# Mutating a minibinder against a GIY-YIG family protein

An arginine on a loop, just past the end of a β-strand, marked the binding site on this GIY-YIG nuclease family protein from Alcanivoracaceae. The target sequence may represent one domain of the protein. Every structure and outcome here was a computational prediction, and none was measured in a laboratory.

Target: MAESAPNYYVYIVTNRYHSVLYTSVARDLRRRVADHRKISEETFTGREGCKKLVYYQGTEYAHEALHLEQRIKTASRLKKIQMINELNPSWRDLSLDVPARNPKGR

Starting binder, 71 residues: PDLKARHDKNNRLYVRARLKSGEIIEKRFRVPKDLRKWSLVVAFPSPDEKLVYFLLENKYGEVHFVSYRLQ

Structure prediction before any mutation:
């Protein structure tokens, strides 16, 4: 059987100019990415046009997601760019790579 | 530690925690103004039991951790 799907994702979205790097956590990354594609003035990412998923990592536990999110958020912009470049050197939208939730993982 | 938490009607986050010492701590924290409409997903203590973290989520699926002093 496949491994359990992660319970949390820590991710970075950016705008088309790559000028804003927004780090956050999602429980359902596919849904969250879809919601980022909607323009909404009620959220920071909607106002900044942050629709492009350039980095993500999954984890099983909320405290691991917290630790990773804090590490990324406190990192310098240069360090965040380095992390993205290591995983996603073309800065392509990773939204199509996001794993489907395992329907057999009940 | 055993911990229960909820978002109450008065825009407060409630926690009741049984510390490893056996001590029971019960506290309420004011939700930051810009997070008041957000739902509580999960809460957990720091390893040293000095802090409690709450993961909040809005209607767009955005999530945010907030922390408060537990002791």

The starting binder engaged the target mainly through its fourth, fifth and sixth strands. Its E57 and E62 formed salt bridges with target R27 and R32, respectively, while its F44, Y53 and F65 gathered around L66 on a target helix. Each trial mutated the reference, meaning the best design so far, and was compared with it.

## The hydrophobic face and strand edge

Following L to M at position 55 and F to G at position 65 in trial 1, the target was predicted to be bound about as well as by the reference. On the sixth strand, glycine gave up the ring's packing against target V25 and L66, and binder Y53 also lost L66. On the fifth, methionine kept target Y8 and reached A62 and L66, possibly compensating. The starting design remained the reference.

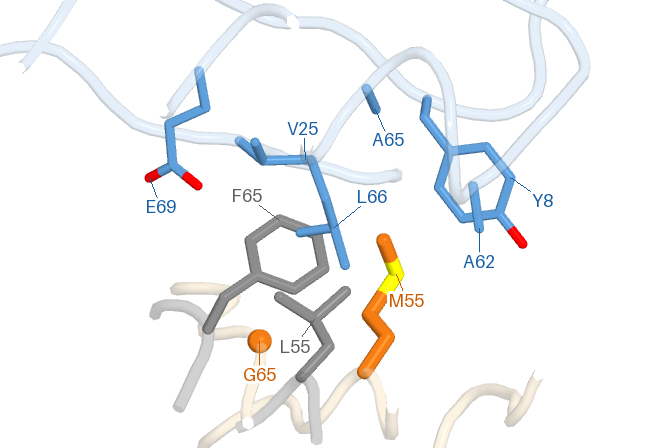
Binder L55M and F65G near target Y8, V25, A62 and L66, with old side chains gray, new ones orange and target residues blue. The close-ups each come from a single predicted structure, whose polar contacts are dashed; the description keeps to bonds found in a majority of the models.

For trial 2, E to D at position 62 and F to M at position 65, the predicted outcome was a large loss of affinity. The model could not place the variant reliably. Binder E62 had lain against target R32 and T43, and the shorter aspartate may have served less well there, although the simultaneous loss of the F65 ring left the cause open.

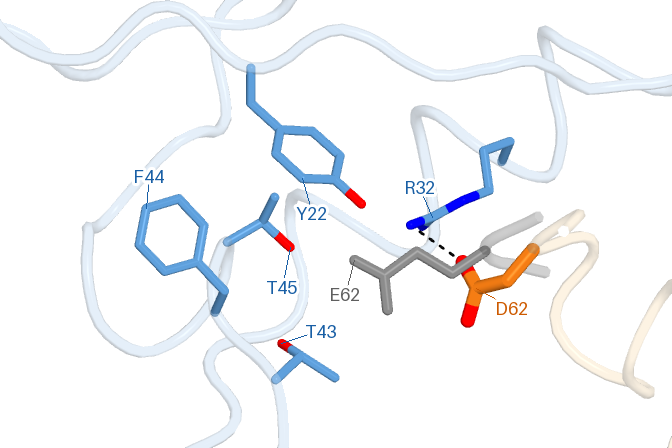
Binder E62D with target Y22, R32 and T43.

Were the binder to take on V to I at position 42 and F to L at position 44, as in trial 3, the predicted result would be a large loss of binding. No dependable complex emerged. On the fourth strand, V42 had only grazed the target, whereas F44 had covered target A62, H63 and L66. Leucine may have been too small to replace that broad ring.

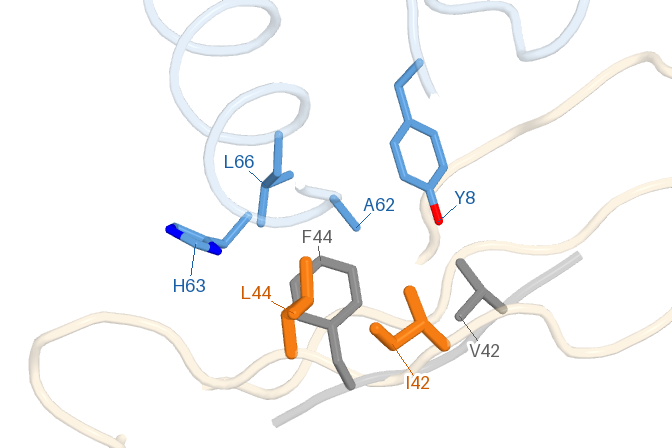
Binder F44L and V42I with target Y8, A62, H63 and L66.

Following V to P at position 41 and V to A at position 63 in trial 4, the target was predicted to be bound far better. Proline kept valine's contact with target R27, which binder L55 now also reached. A63 still rested on target V25, but its backbone gained hydrogen bonds to S24 and the V25 backbone. The smaller side chain plausibly let the strands approach and pair, though neither mutation was tested alone. This variant became the reference.

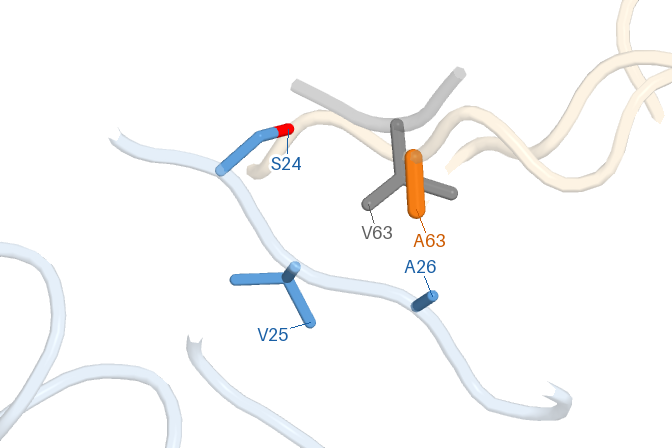
Binder V63A with target S24, V25 and A26.

For trial 5, F to H at position 44 and G to M at position 61, the predicted outcome was a large loss of affinity. The binding mode became uncertain. Histidine offered a smaller, more polar ring to the patch around target L66. Methionine added bulk at the start of the sixth strand, where glycine had skimmed target V25, A26, R32 and D35. Either could have been responsible.

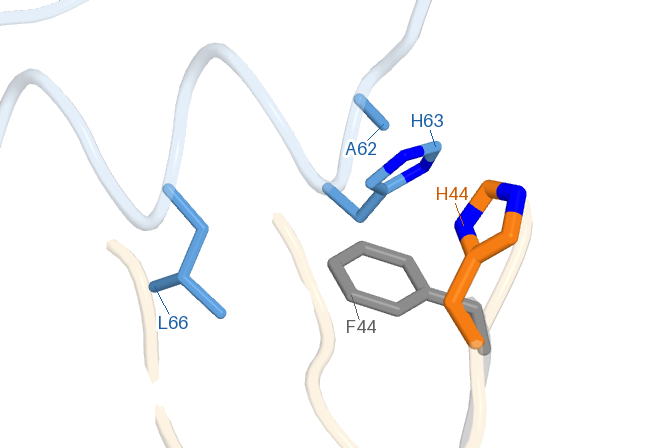
Binder F44H, laid onto the earlier design's pose, with target A62, H63 and L66.

## Charged contacts and their neighbors

Were the binder to take on V to E at position 42 and E to D at position 62, as in trial 6, the predicted result would be much weaker binding. The new E42 exchanged packing on target Y8 for a hydrogen bond to it and a salt bridge with R27. D62 kept the hydrogen bond that E62 made to target Y22 but lost R32, and binder L55 lost R27. The new polar contacts apparently did not repay these losses. The reference was retained.

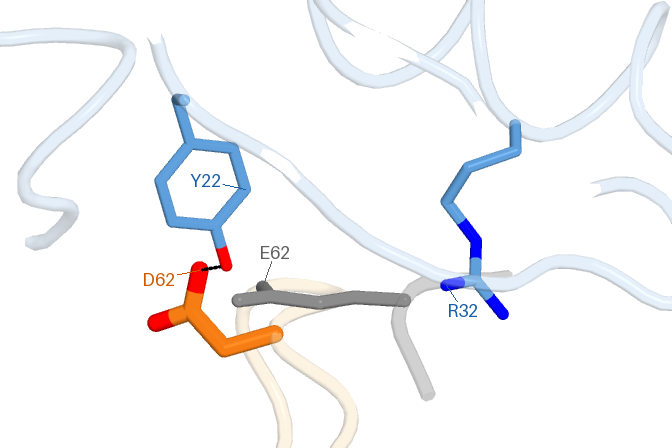
Binder E62D with target Y22 and R32.

Following E to Q at position 57, E to D at position 62 and H to F at position 64 in trial 7, the target was predicted to be bound worse than by the reference. Neutral Q57 lost the salt bridge to target R27, and binder P41 and L55 left that arginine too. D62 paired with target R32 this time, but gave up packing on it and the bond to Y22. F64 found no stable partner where histidine had brushed target Y22 and S24, and the backbone of binder K59 lost its bond to target R31.

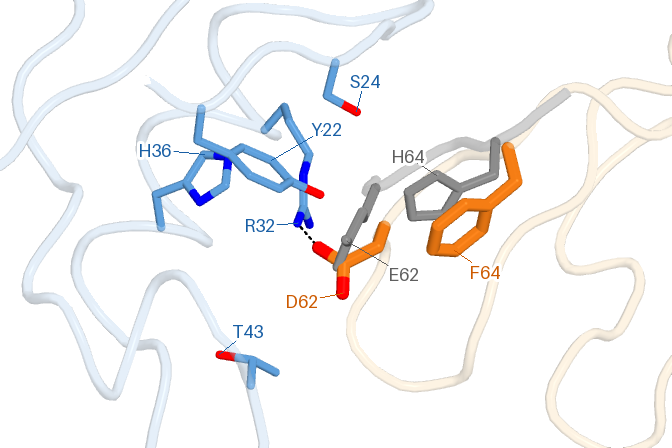
Binder E62D and H64F with target Y22, S24 and R32.

For trial 8, P to T at position 41, Y to P at position 53 and E to Q at position 62, the predicted outcome was a large loss of affinity. No reliable structure of the complex was obtained. The mutations replaced a residue lying on target R27, removed the ring on L66 and neutralized the partner of R32. Proline, which lacks a backbone NH, might also have disrupted the binder's fifth strand.

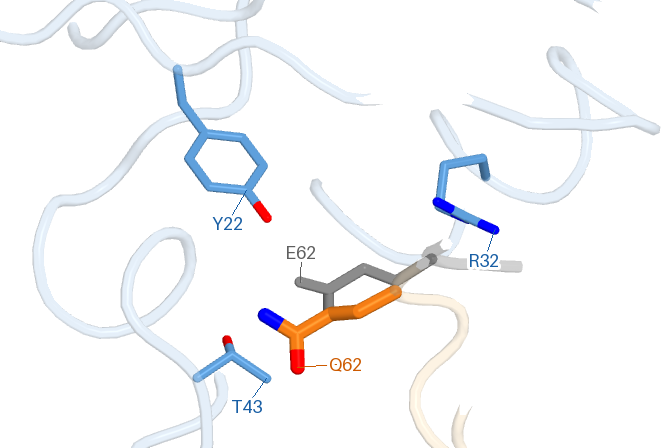
Binder E62Q with target Y22, R32 and T43.

Were the binder to take on Y to L at position 53 and L to F at position 55, as in trial 9, the predicted result would be a severe loss of binding. The model settled on no clear arrangement. Y53 had rested on target L66, and L55 on target Y8 and R27. Both positions stayed hydrophobic, so shifting the ring along the fifth strand may have spoiled the fit of shapes.

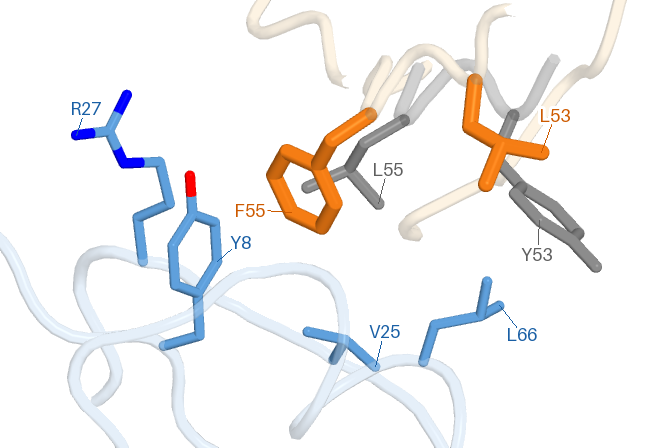
Binder L55F and Y53L with target Y8, V25, R27 and L66.

## The binder's loops and adjoining strands

Following Y to N at position 60 and H to K at position 64 in trial 10, the target was predicted to be bound better. In the loop before the sixth strand, tyrosine had made only glancing contact with target R31, R32 and D35. N60 gained a backbone hydrogen bond to R32 and packed against D35, suggesting that a compact residue sat more easily against this helix. K64 merely brushed target V25, and binder A63 lost its hydrogen bonds to S24 and V25. The variant became the reference.

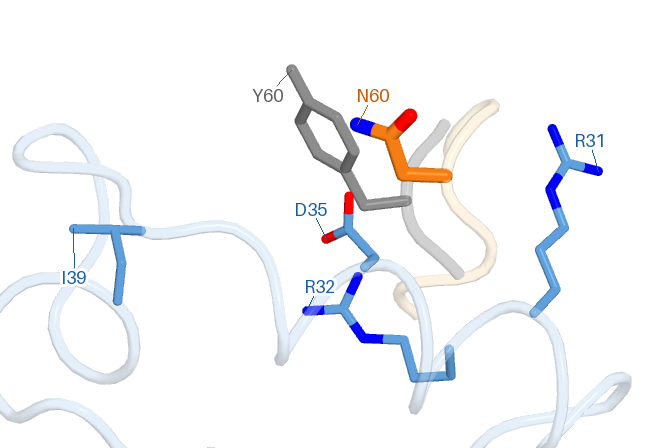
Binder Y60N with target R31, R32 and D35.

For trial 11, L to K at position 35, W to Y at position 38 and P to V at position 41, the predicted outcome was a gain of affinity. Loop positions 35 and 38 had no lasting target contact before or after, and valine lay on target R27 as proline had. Elsewhere, binder A63 regained backbone pairing with target V25, and binder V42 lost target A62. Binder K64 formed a hydrogen bond to target Y22, while nearing the like-charged K73. The mutated residues' own contacts did not explain the gain. All three mutations passed into the new reference.

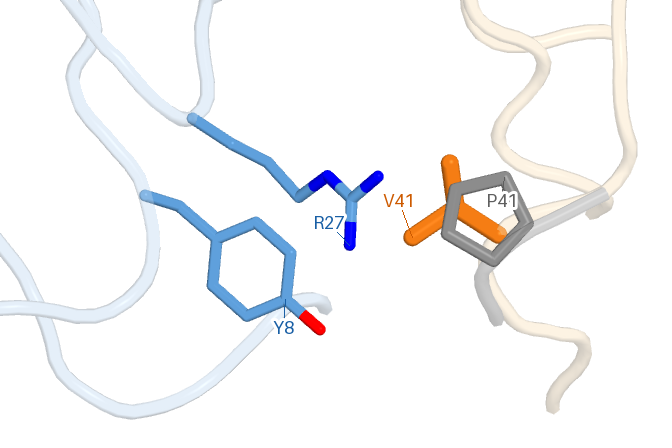
Binder P41V with target Y8 and R27.

Were the binder to take on Y to L at position 53 and G to N at position 61, as in trial 12, the predicted result would be a large loss of binding. The variant could not be positioned with confidence. Leucine again displaced the ring on target L66, while asparagine added a side chain close to target R27, R31 and R32. Crowding was plausible, but the two effects could not be separated.

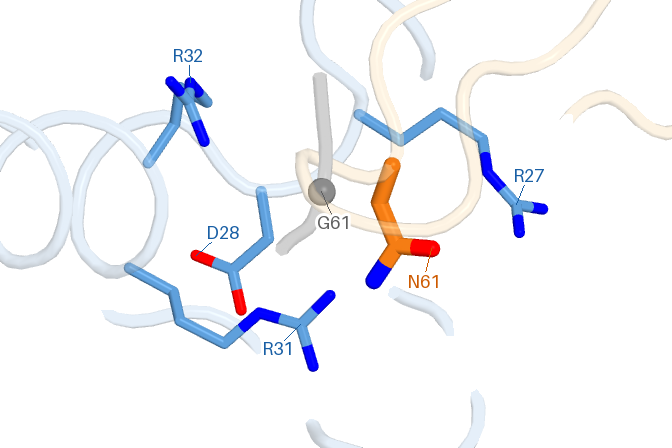
Binder G61N, laid onto the earlier design's pose, with target R27, D28, R31 and R32.

## The strands facing R27 and R32

Following V to T at position 42 and E to T at position 57 in trial 13, the target was predicted to be bound far worse. T42, like valine, only grazed target Y8 and A62, whereas short, neutral T57 lost the R27 salt bridge. Binder G61 gained backbone pairing with R27, and binder A63 reached target A26. However, binder N60 and E62 lost their hydrogen bonds to target R32 and Y22, respectively. The missing charge was the likelier cause, and the reference stood.

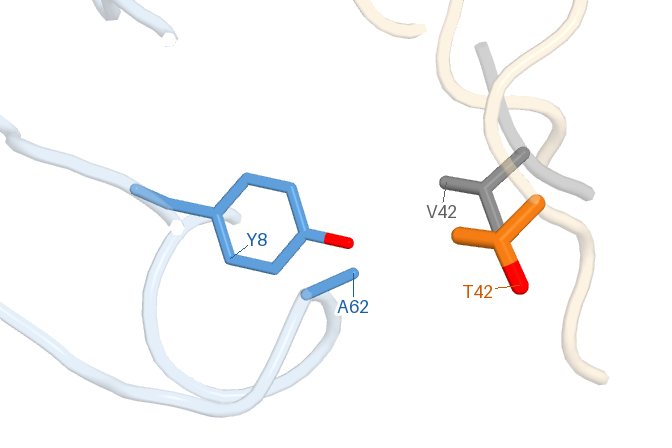
Binder V42T with target Y8 and A62.

For trial 14, E to D at position 57 and E to K at position 62, the predicted outcome was a loss of affinity. D57 preserved the salt bridge with target R27. K62 still lay against target R32, but replaced attraction with like-charge proximity and lost glutamate's hydrogen bonds to Y22 and S24. The backbone bond from binder N60 to R32 also disappeared. These changes pointed to the charge reversal without isolating it.

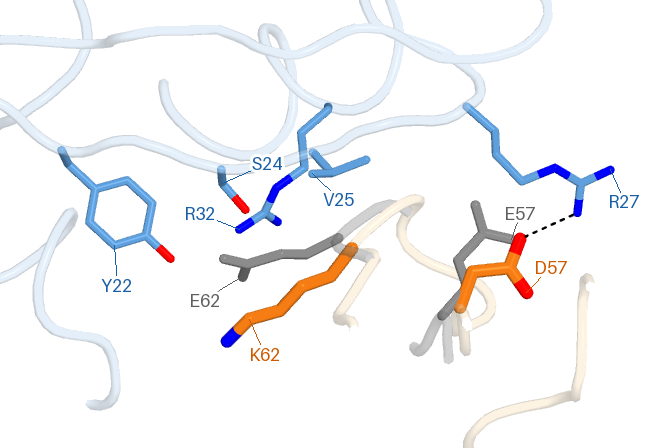
Binder E62K and E57D with target Y22, S24, R27 and R32.

Were the binder to take on L to E at position 55 and E to L at position 57, as in trial 15, the predicted result would be much weaker binding. No trustworthy complex was produced. The swap preserved net charge, but put a carboxylate where leucine had met target Y8 and left position 57 unable to pair with R27. The placement of the charge therefore seemed to matter.

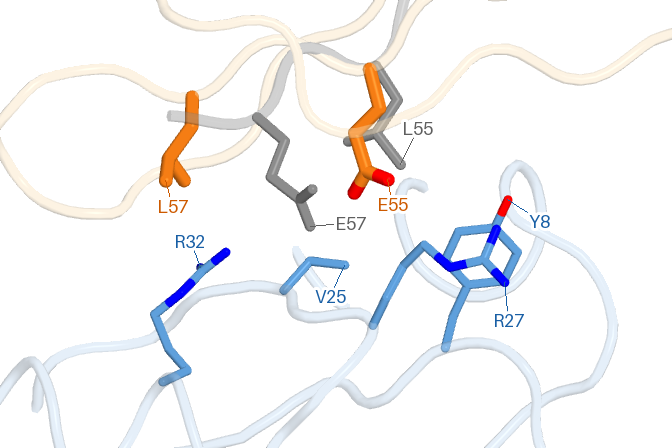
Binder E57L and L55E with target Y8, V25, R27 and R32.

Following V to D at position 41, E to Q at position 62 and A to Q at position 63 in trial 16, the target was predicted to be bound far worse. The binder's placement was unresolved. Aspartate replaced a nonpolar contact with target R27, Q62 removed the charge facing R32, and Q63 added bulk where the backbone had paired with V25. Any of these might have contributed.

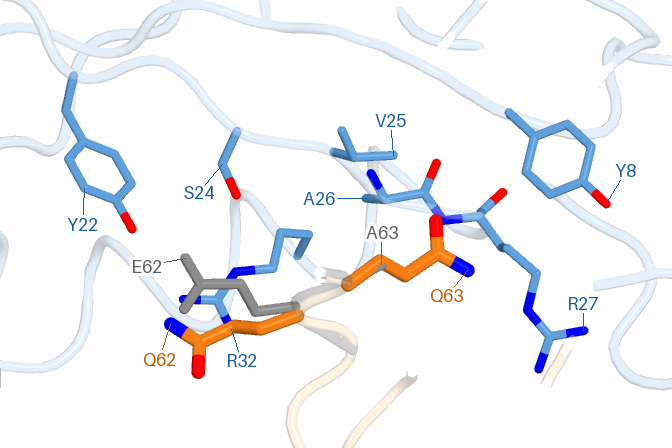
Binder A63Q and E62Q, laid onto the earlier design's pose, with target Y22, S24, V25, R27 and R32.

## What the predictions favored

The best design came from trial 11. It had a confidently modelled interface and was predicted to bind far better than the starting design, from which it differed at K35, Y38, N60, A63 and K64.

Final binder: PDLKARHDKNNRLYVRARLKSGEIIEKRFRVPKDKRKYSLVVAFPSPDEKLVYFLLENKNGEAKFVSYRLQ

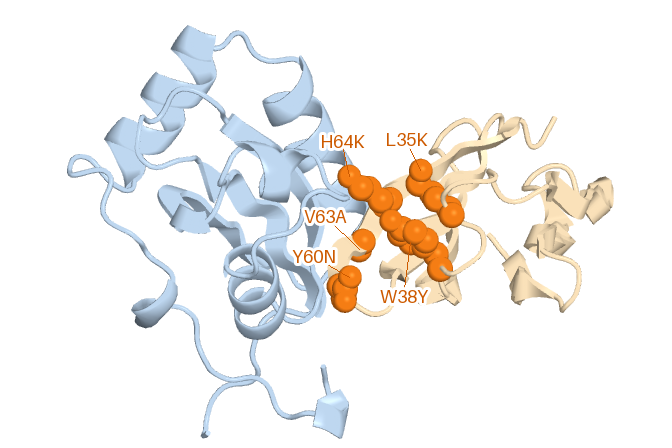
The whole final complex, with the target pale blue, the binder pale orange and side chains that differ from the start as orange spheres.

The predictions favored an acidic residue at binder position 57 facing target R27, and glutamate at 62, which reached target R32, Y22 and S24 together. They also favored compact residues nearby: asparagine at 60 against the target helix, glycine at 61, and alanine at 63 beside the V25 backbone. On the hydrophobic face, the best design kept aromatic F44, Y53 and F65 around target L66, L55 on Y8, and V41 on R27. Of those rings, only F65 was removed without a predicted penalty, and then alongside methionine at 55.

Because mutations always came in groups, the guidance for single positions remained an inference. The predictions argued against removing the negative charge at 57, shortening, neutralizing or reversing E62, enlarging 61 or 63, and replacing the rings at 44 and 53.